# Side-chain changes in a minibinder for a Gemmatimonadota methyltransferase

The target is methylated-DNA--protein-cysteine methyltransferase from Gemmatimonadota.

Target sequence: MPAHEPAPDRASAVHSGVLNDPAAGSIGVWVTRNGVRRIGPVTPKMIEDGHWDPDGHPTLSTALQQLDHYLKGKRKDFDLPLDFSGATEFQRRIYGRLMEIPYGRIVSYGDIADELGEPGAARAVGQAVGANPLPIVVPCHRVVRSDGKLGGYSGGLCLKVALLAIEGIAVDGQQSGSRVHPELLRLPL

Starting binder sequence: SEFEEAFRESGDEALELVAERNGLTEEERRLFLEKGRRFLEYVKEPSVYARQLIAYIYRLKRRREQ

Backbone model:
């Protein structure tokens, strides 16, 4: 089931492109007039069946470039308009907090729950993090369990591991129970 | 891949070949070998090892340009 193909907003034109990267694989990007609406892995079948035009909109071209530069280690942040029109108020609070997690840093689901005044809501935070429509740009890969285990990821654990490695955070496998090792891949000062 | 081969070989020779083929400087080679050896202590899957070494090479090269 192609769970990552967005249902387009009935009133919005959608422009889309594909980025290929040796470590992250094939990543689809979908934009509307309001900004980047969806990012996620795409299969060869989706690439074949889709309508991809990387030059179809200036925001799309900029997003593809910034994502490519990030995956190559050339940038650490993004400067893009984001379209959260499909997100609930709770999800938007979570995604806003995720965007404040610095490059190369990790937090736990519980940390986010506590910071938002929602003690005991780590499960609900996990559900919102897992529903993130804009992985990479909204850095849900920087959220792990309090014991250092990966947990889940909306784009698949393979992508989460790749993104963490780009940011200098090693992981000992690509299962939900695999652990992060934040210092193993850090460059010396 | 050559990175997965380095995991299976578990030796400096495989890591040194990867460093040469990726154009690392002598200092970068030492760092890469140190991390490659250290990371073998923790990693459980060749593809995870390979992906993370690729990312480390990119980071070494980006530091050179700063």
């Amino acid at each position: 089931m192609p769970a990552h193909e967005p249902a387009p907003d009935r009133a919005s034109a959608v422009h889309s492109g594909v980025l290929n990267d040796p470590a992250a694989g094939s990543i689809g990007v979908w934009v509307t007039r309001n900004g980047v609406r969806r990012i996620g892995p795409v299969t060869p079948k989706m690439i074949e069946d889709g309508h991809w035009d990387p030059d179809g909109h200036p925001t799309l071209s900029t997003a593809l470039q910034q994502l490519d530069h990030y995956l190559k280690g050339k940038r650490k942040d993004f400067d893009l308009p984001l379209d959260f029109s499909g997100a609930t108020e709770f999800q938007r609070r979570i995604y806003g907090r995720l965007m404040e997690i610095p490059y190369g840093r990790i937090v736990s689901y519980g940390d986010i729950a506590d910071e938002l005044g929602e003690p005991g809501a780590a499960r609900a935070v996990g559900q919102a993090v897992g529903a993130n429509p804009l992985p990479i740009v909204v850095p849900c890969h920087r959220v792990v369990r309090s014991d250092g285990k990966l947990g889940g990821y909306s784009g698949g654990l393979c992508l989460k591991v790749a993104l963490l490695a780009i940011e200098g955070i090693a992981v000992d496998g690509q299962q939900s129970g695999s652990r992060v090792h934040p210092e193993l891949l850090r460059l010396p000062l | 891949s050559e990175f997965e081969e380095a995991f299976r070989e578990s030796g400096d020779e495989a890591l040194e070949l990867v460093a040469e083929r990726n154009g690392l400087t002598e200092e970068e080679r030492r760092l890469f070998l140190e991390k490659g050896r250290r990371f073998l202590e923790y990693v459980k899957e060749p593809s995870v090892y390979a992906r993370q070494l690729i990312a480390y090479i990119y980071r070494l090269k980006r530091r050179r340009e700063q």

All structures and outcomes here are computed predictions rather than measurements, and real binding may differ.

## p.Ser47Gln/p.Tyr56Pro

The mutant p.Ser47Gln/p.Tyr56Pro is predicted to bind more weakly than the starting design. Neither is placed reliably on the target, so contacts cannot explain the difference. Both changes lie in binder helix 4, which proline may disrupt because it lacks a backbone amide hydrogen. The starting design remains the current lead.

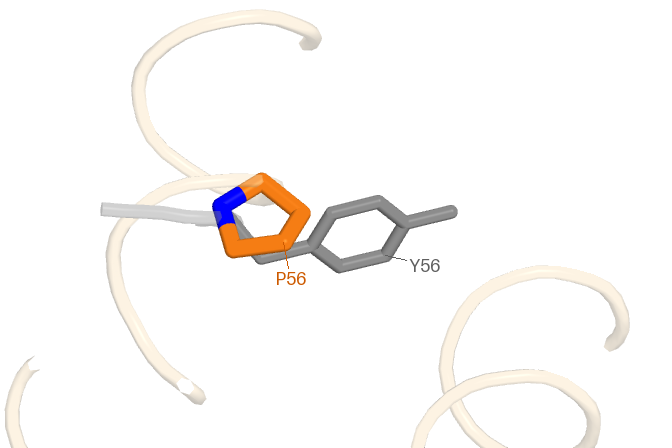
The p.Tyr56Pro site in overlay, with the old side chain gray and the new one orange; target residues, blue elsewhere, are too distant to appear. Only one of the repeated predictions is pictured each time, with dashes for its possible hydrogen bonds; the text follows the consensus of the predictions, so the two can differ.

## p.Tyr42Val/p.Ala55Leu

Together, p.Tyr42Val/p.Ala55Leu are predicted to improve binding greatly, and this mutant becomes the current lead. The binder now has a defined position: Val42 in helix 3 rests against target Asp172 and His181, and Leu55 in helix 4 meets target Ala165 and Ile166. Removing a bulky ring may let helix 3 approach the target, but this comparison does not separate the two changes.

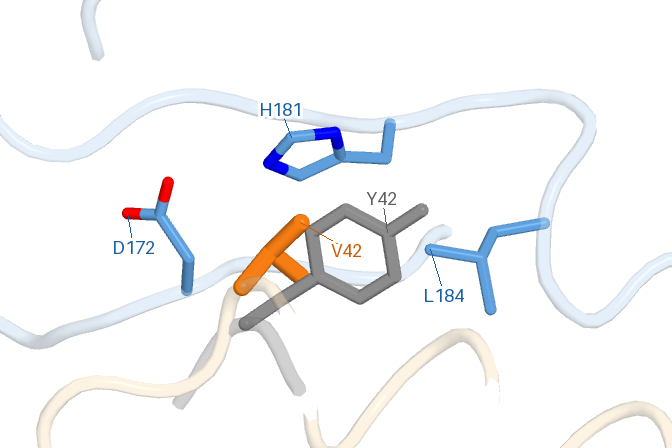
The p.Tyr42Val change beside target Asp172, His181 and Leu184.

## p.Phe39Trp

The change p.Phe39Trp is computed to be strongly unfavorable and is not kept. In the current lead, Phe39 of helix 3 lies against target Ala170, Leu184 and Leu185; with tryptophan, no reliable arrangement emerges. The larger indole probably does not fit this nonpolar patch.

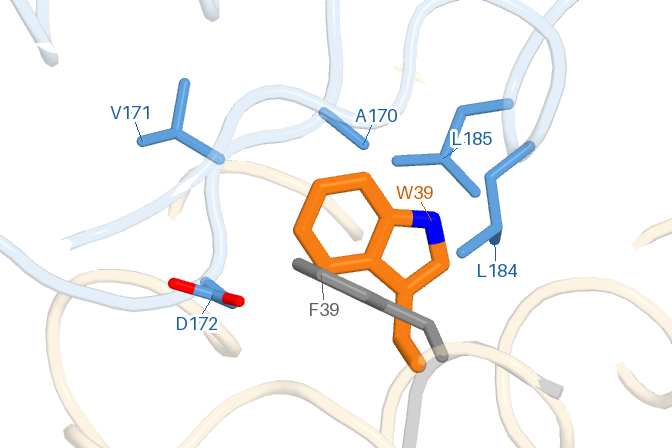
The p.Phe39Trp change overlaid on the earlier complex, near target Ala170, Leu184 and Leu185.

## p.Phe39Leu/p.Arg51Val

The mutant p.Phe39Leu/p.Arg51Val is predicted to bind more tightly and becomes the current lead. Of the phenylalanine's partners, Leu39 retains only target Leu184, while Val51 in helix 4 touches target Ala23 as the arginine did. Binder Arg38, Gln52 and Leu55 gain contacts with target Leu184, Val161 and Ala23, respectively. Smaller side chains may let both helices settle closer, though neither change can be credited alone.

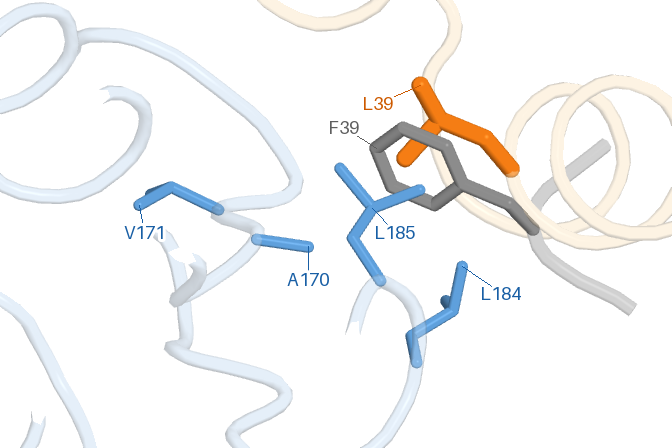
The p.Phe39Leu change with target Ala170, Val171, Leu184 and Leu185.

## p.Leu55Ala

The reversion p.Leu55Ala is predicted to improve binding and is carried forward. Alanine gives up target Ala23 but still contacts Ala165 and Ile166. Along binder helix 4, Val51, Tyr58 and Arg59 now reach target Ala162, Lys72 and Gly168, respectively, suggesting that a methyl group lets the helix seat better. Because leucine is dispensable here, the earlier gain probably owes more to binder Val42.

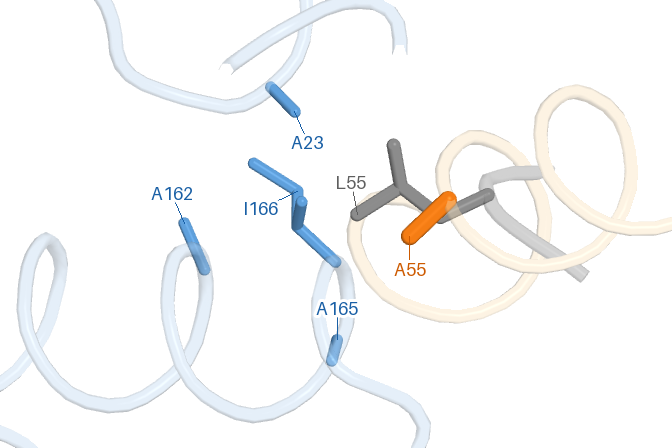
The p.Leu55Ala change facing target Ala23, Ala162, Ala165 and Ile166.

## p.Gln52Asn/p.Tyr58Arg

Much weaker binding is predicted for p.Gln52Asn/p.Tyr58Arg, so the current lead stands. Binder Gln52 contacts target Val161 and Ala165 and hydrogen-bonds to the Val171 backbone, while binder Tyr58 lies against target Lys72. The mutant has no dependable placement. Asparagine may be too short for the hydrogen bond, and arginine would bring a positive charge near the lysine; either could be responsible.

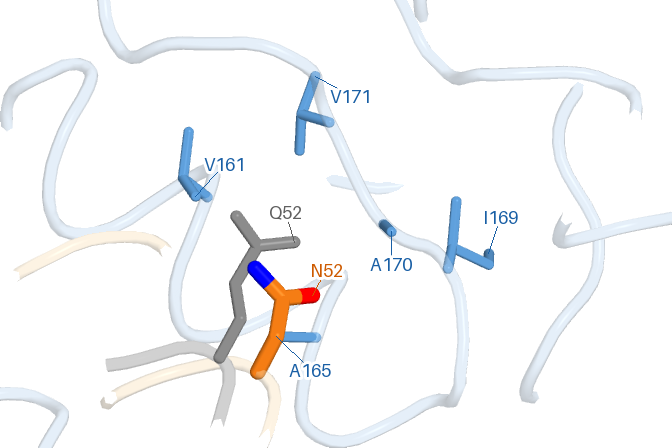
The p.Gln52Asn change with target Val161, Ala165 and Val171.

## p.Leu60Ile

The change p.Leu60Ile is computed to be roughly neutral and is not adopted. Leu60 in helix 4 rests on target Leu187, which isoleucine only grazes. Binder Leu31, Val42 and Ile54 pick up contacts with target Leu187, Leu184 and Ala23, respectively, perhaps offsetting the looser fit.

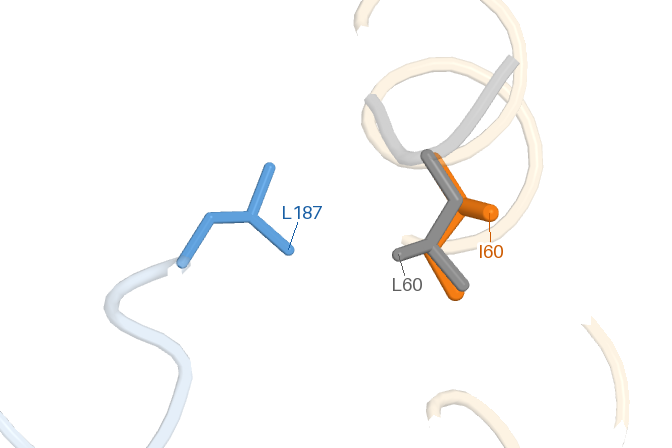
The p.Leu60Ile change next to target Leu187.

## p.Val42Asn

The mutant p.Val42Asn is predicted to bind far more weakly and is set aside. Binder Val42 sits against target Asp172 and His181, whereas asparagine leaves the binder's position uncertain. Although those neighbors are polar, the site seems to prefer a compact nonpolar group to an amide that must shed water to enter.

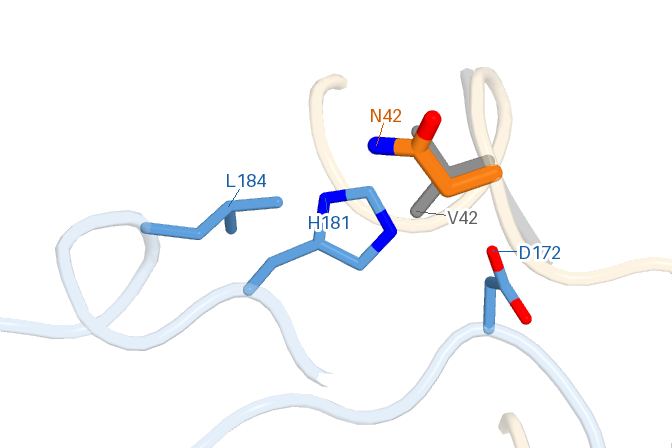
The p.Val42Asn change overlaid on the earlier complex, with target Asp172, His181 and Leu184.

## p.Val43Ser/p.Glu45Asp

The pair p.Val43Ser/p.Glu45Asp is predicted to impair binding severely and is not retained. In the loop between binder helices 3 and 4, Val43 contacts target Asp172 and Glu45 hydrogen-bonds to target Gln174. The mutant docks differently, with Ser43 lacking a consistent partner and Asp45 just brushing target Asn34. Reduced nonpolar surface, shorter reach or both may unseat the loop.

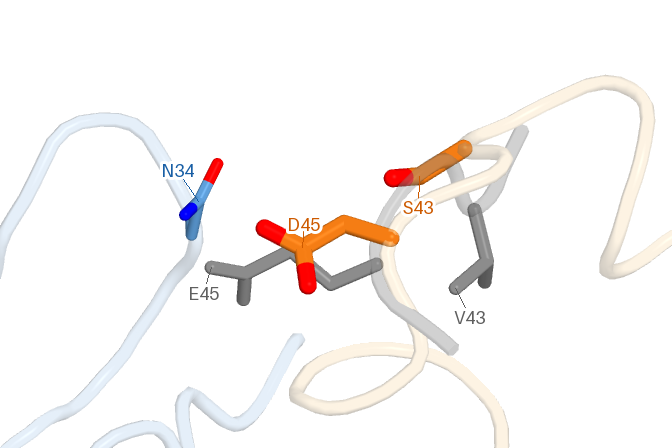
The p.Val43Ser/p.Glu45Asp changes, with the old binder overlaid on the new complex and target Asn34 drawn.

## p.Leu17Arg

The change p.Leu17Arg is computed to be favorable and joins the current lead. Neither residue at this helix 2 position contacts the target consistently, so the effect is presumably indirect. Binder Lys35 gains a hydrogen bond to the target Leu184 backbone, binder Glu45 gains one to target Gln175, and binder Val42 reaches Leu184. Binder Val43 and Gln52 lose their packing against target Asp172 and Val161, respectively.

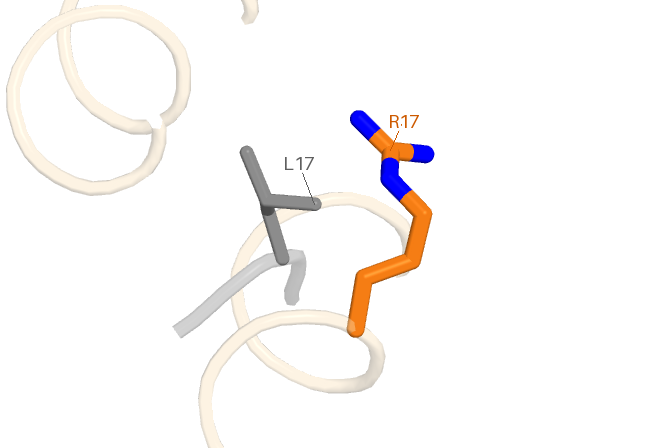
The p.Leu17Arg change, with no target residue near enough to draw.

## p.Lys35Gln/p.Arg38Glu

The mutant p.Lys35Gln/p.Arg38Glu is predicted to bind much more weakly, leaving the current lead in place. In binder helix 3, Lys35 hydrogen-bonds to the backbone of target Leu184 and Arg186 and contacts Leu185, while binder Arg38 lies along target Leu184. The mutant cannot be placed with confidence. Long basic side chains may suit this loop because their stems cover leucines and their tips can bond to carbonyls.

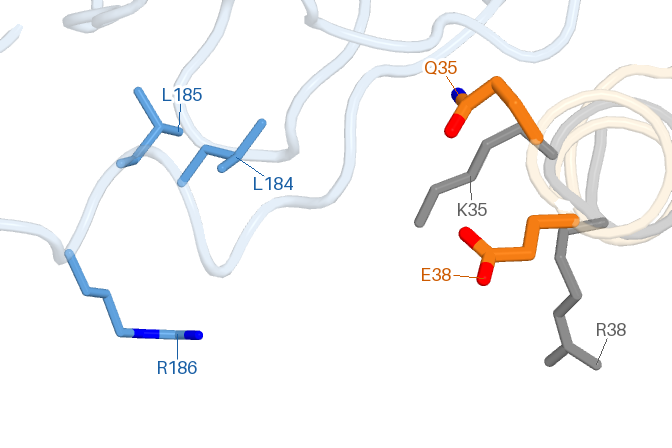
The p.Lys35Gln/p.Arg38Glu changes with target Leu184, Leu185 and Arg186.

## p.Glu45Phe/p.Tyr58Ile

Combining p.Glu45Phe/p.Tyr58Ile is computed to be highly unfavorable, and neither is kept. Binder Glu45 hydrogen-bonds to target Gln175, and binder Tyr58 spans target Pro22 and Lys72; the mutant yields no well-defined complex. Phenylalanine cannot form that hydrogen bond, and isoleucine lacks the ring's reach, so both may contribute.

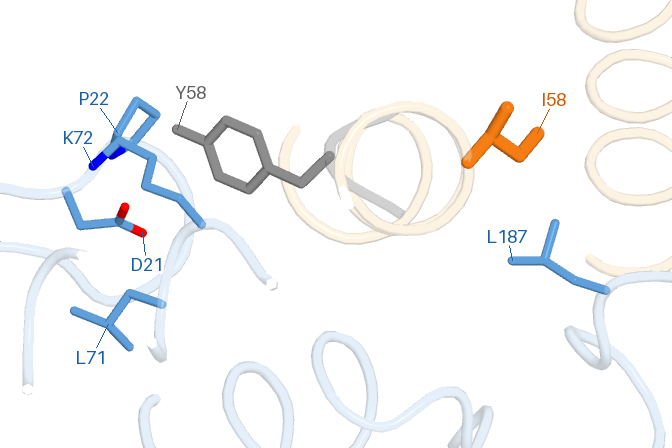
The p.Tyr58Ile change overlaid on the earlier complex, near target Pro22, Leu71 and Lys72.

## p.Glu20Arg

Predicted binding is essentially unchanged by p.Glu20Arg, and the current lead keeps its glutamate. Neither side chain at this helix 2 position engages the target steadily, which probably explains why the charge reversal is tolerated.

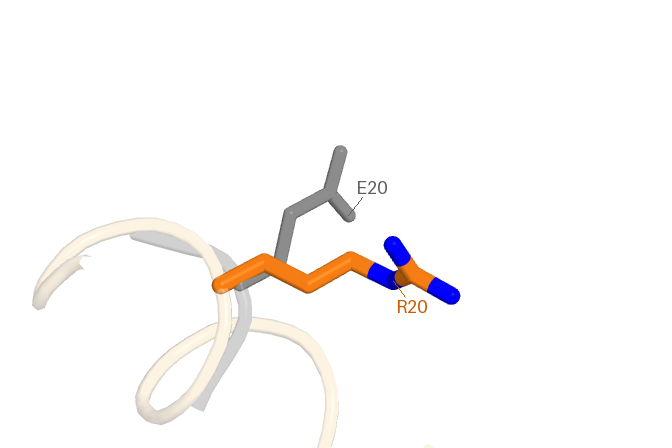
The p.Glu20Arg change, with no target residue within drawing range.

## p.Val43Ala/p.Arg59Lys

The changes p.Val43Ala/p.Arg59Lys are predicted to impair binding greatly and are dropped. Binder Val43 only skims target Val171 and Asp172, but binder Arg59 contacts target Gly168 and Leu187 and hydrogen-bonds to the Leu185 backbone. The mutant's docking is uncertain. Loss of arginine's long, flat donor group is a plausible cause, although position 43 may also matter.

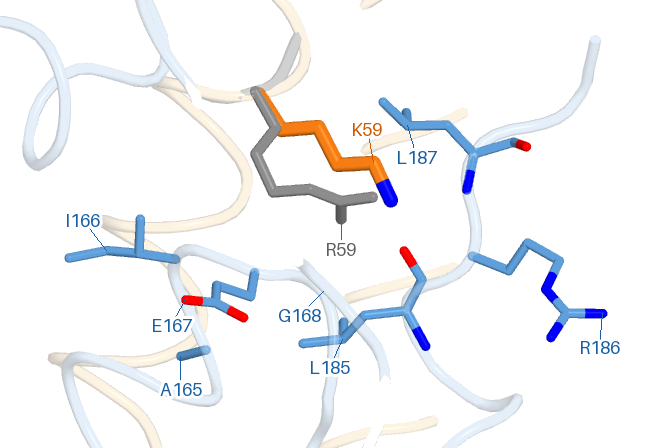
The p.Arg59Lys change overlaid on the earlier complex, with target Gly168, Leu185 and Leu187.

## p.Glu45Asn

On its own, p.Glu45Asn is computed to be strongly unfavorable and is not carried forward. The hydrogen bond from binder Glu45 to target Gln175 gives way to a glancing contact with Gln174. Binder Ser47 also loses its hydrogen bond to target Gln174, although binder Gln52 gains contact with target Ala170. This loop position appears to need glutamate's length, its charge or both.

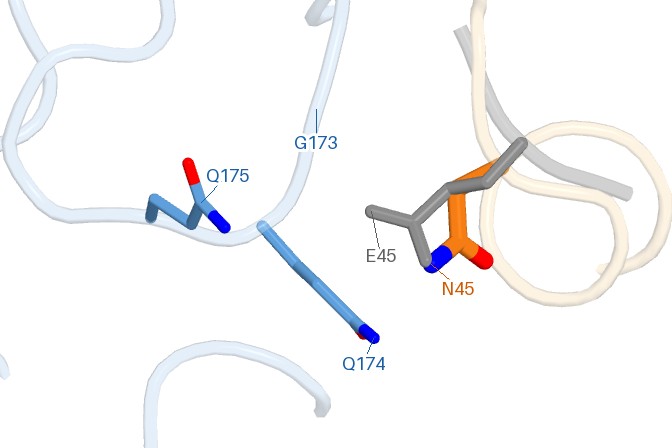
The p.Glu45Asn change beside target Gly173, Gln174 and Gln175.

## p.Gln52Phe/p.Arg62Asp

The mutant p.Gln52Phe/p.Arg62Asp is predicted to bind far more weakly and does not replace the current lead. Phe52 touches target Val161, Ala165, Ala170, Val171 and Leu185, but forfeits the glutamine's hydrogen bond to the Val171 backbone. Further along helix 4, Arg62 lies against target Gly73 and Lys74, near the lysine's like charge, whereas Asp62 hardly reaches either. Broader packing may be a poor substitute for the hydrogen bond, though the aspartate could also be costly.

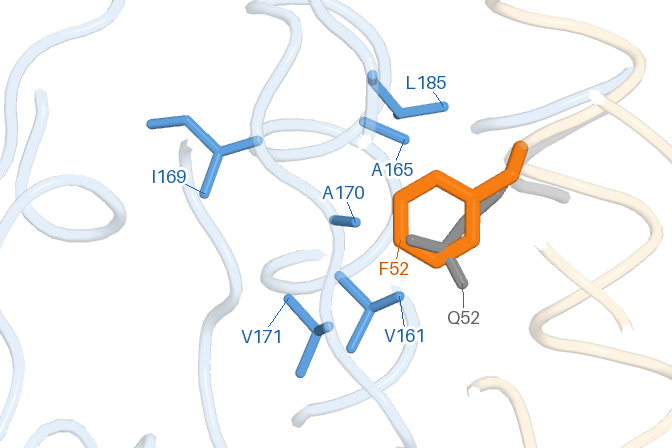
The p.Gln52Phe change among target Val161, Ala165, Ala170, Val171 and Leu185.

## p.Tyr56Leu/p.Arg62Ala

The mutant p.Tyr56Leu/p.Arg62Ala is predicted to bind more tightly and becomes the current lead. Leu56 makes only light contact with target Leu185 and Leu187, against which the tyrosine rested. Ala62 still meets target Gly73 and removes the positive charge beside Lys74. Binder Lys35 gains contact with target Leu187 but loses its bond to the Leu184 backbone, and binder Gln52 regains target Val161. Relief of repulsion may explain the gain, but the two changes are not tested separately.

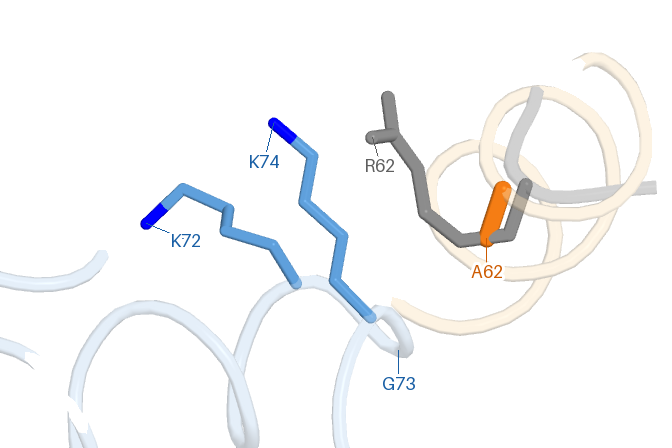
The p.Arg62Ala change near target Lys72, Gly73 and Lys74.

## p.Leu17Arg/p.Phe39Leu/p.Tyr42Val/p.Arg51Val/p.Tyr56Leu/p.Arg62Ala

The best design overall carries these six changes. It is predicted to bind far more tightly than the starting design, with a confidently modelled interface.

Final binder sequence: SEFEEAFRESGDEALERVAERNGLTEEERRLFLEKGRRLLEVVKEPSVYAVQLIALIYRLKARREQ

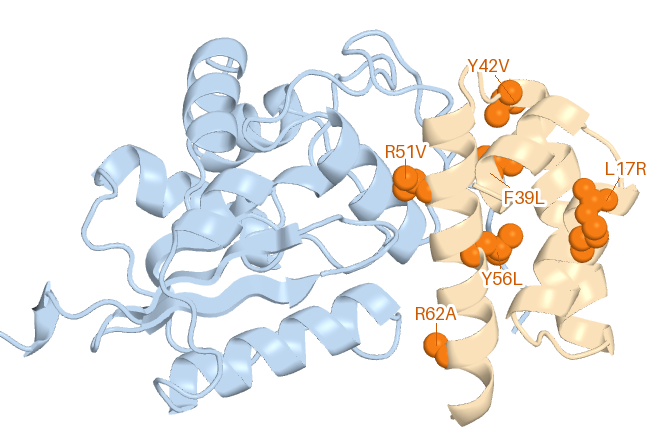
The whole final complex, with the target pale blue, the binder pale orange and side chains that differ from the start as orange spheres.

## What the predictions favor

The predictions favor a binder whose helices 3 and 4, with the loop between them, cover the target helix at Val161 to Ile166 and the long loop that follows. Compact nonpolar side chains suit the closest approaches: valine at binder position 42, alanine at 55, and Leu39 with Val51 as a pair.

Around these, longer polar side chains appear to hold the target loop. Binder Lys35, Gln52 and Arg59 hydrogen-bond to its backbone, and Glu45 reaches target Gln174 or Gln175; of these, only Glu45 is tested alone. Binder Arg38 and Tyr58 add packing against target Leu184 and against Pro22 and Lys72, respectively. A small neutral residue at binder position 62 is favored together with Leu56, and Arg17 helps without steady contact.

The predictions argue against tryptophan at binder position 39, leucine at 55, and asparagine at 42 or 45. Paired changes also caution against proline in helix 4, removing the positive charges at 35 and 38, shortening the backbone-bonding side chains, or trading their hydrogen bonds for nonpolar bulk.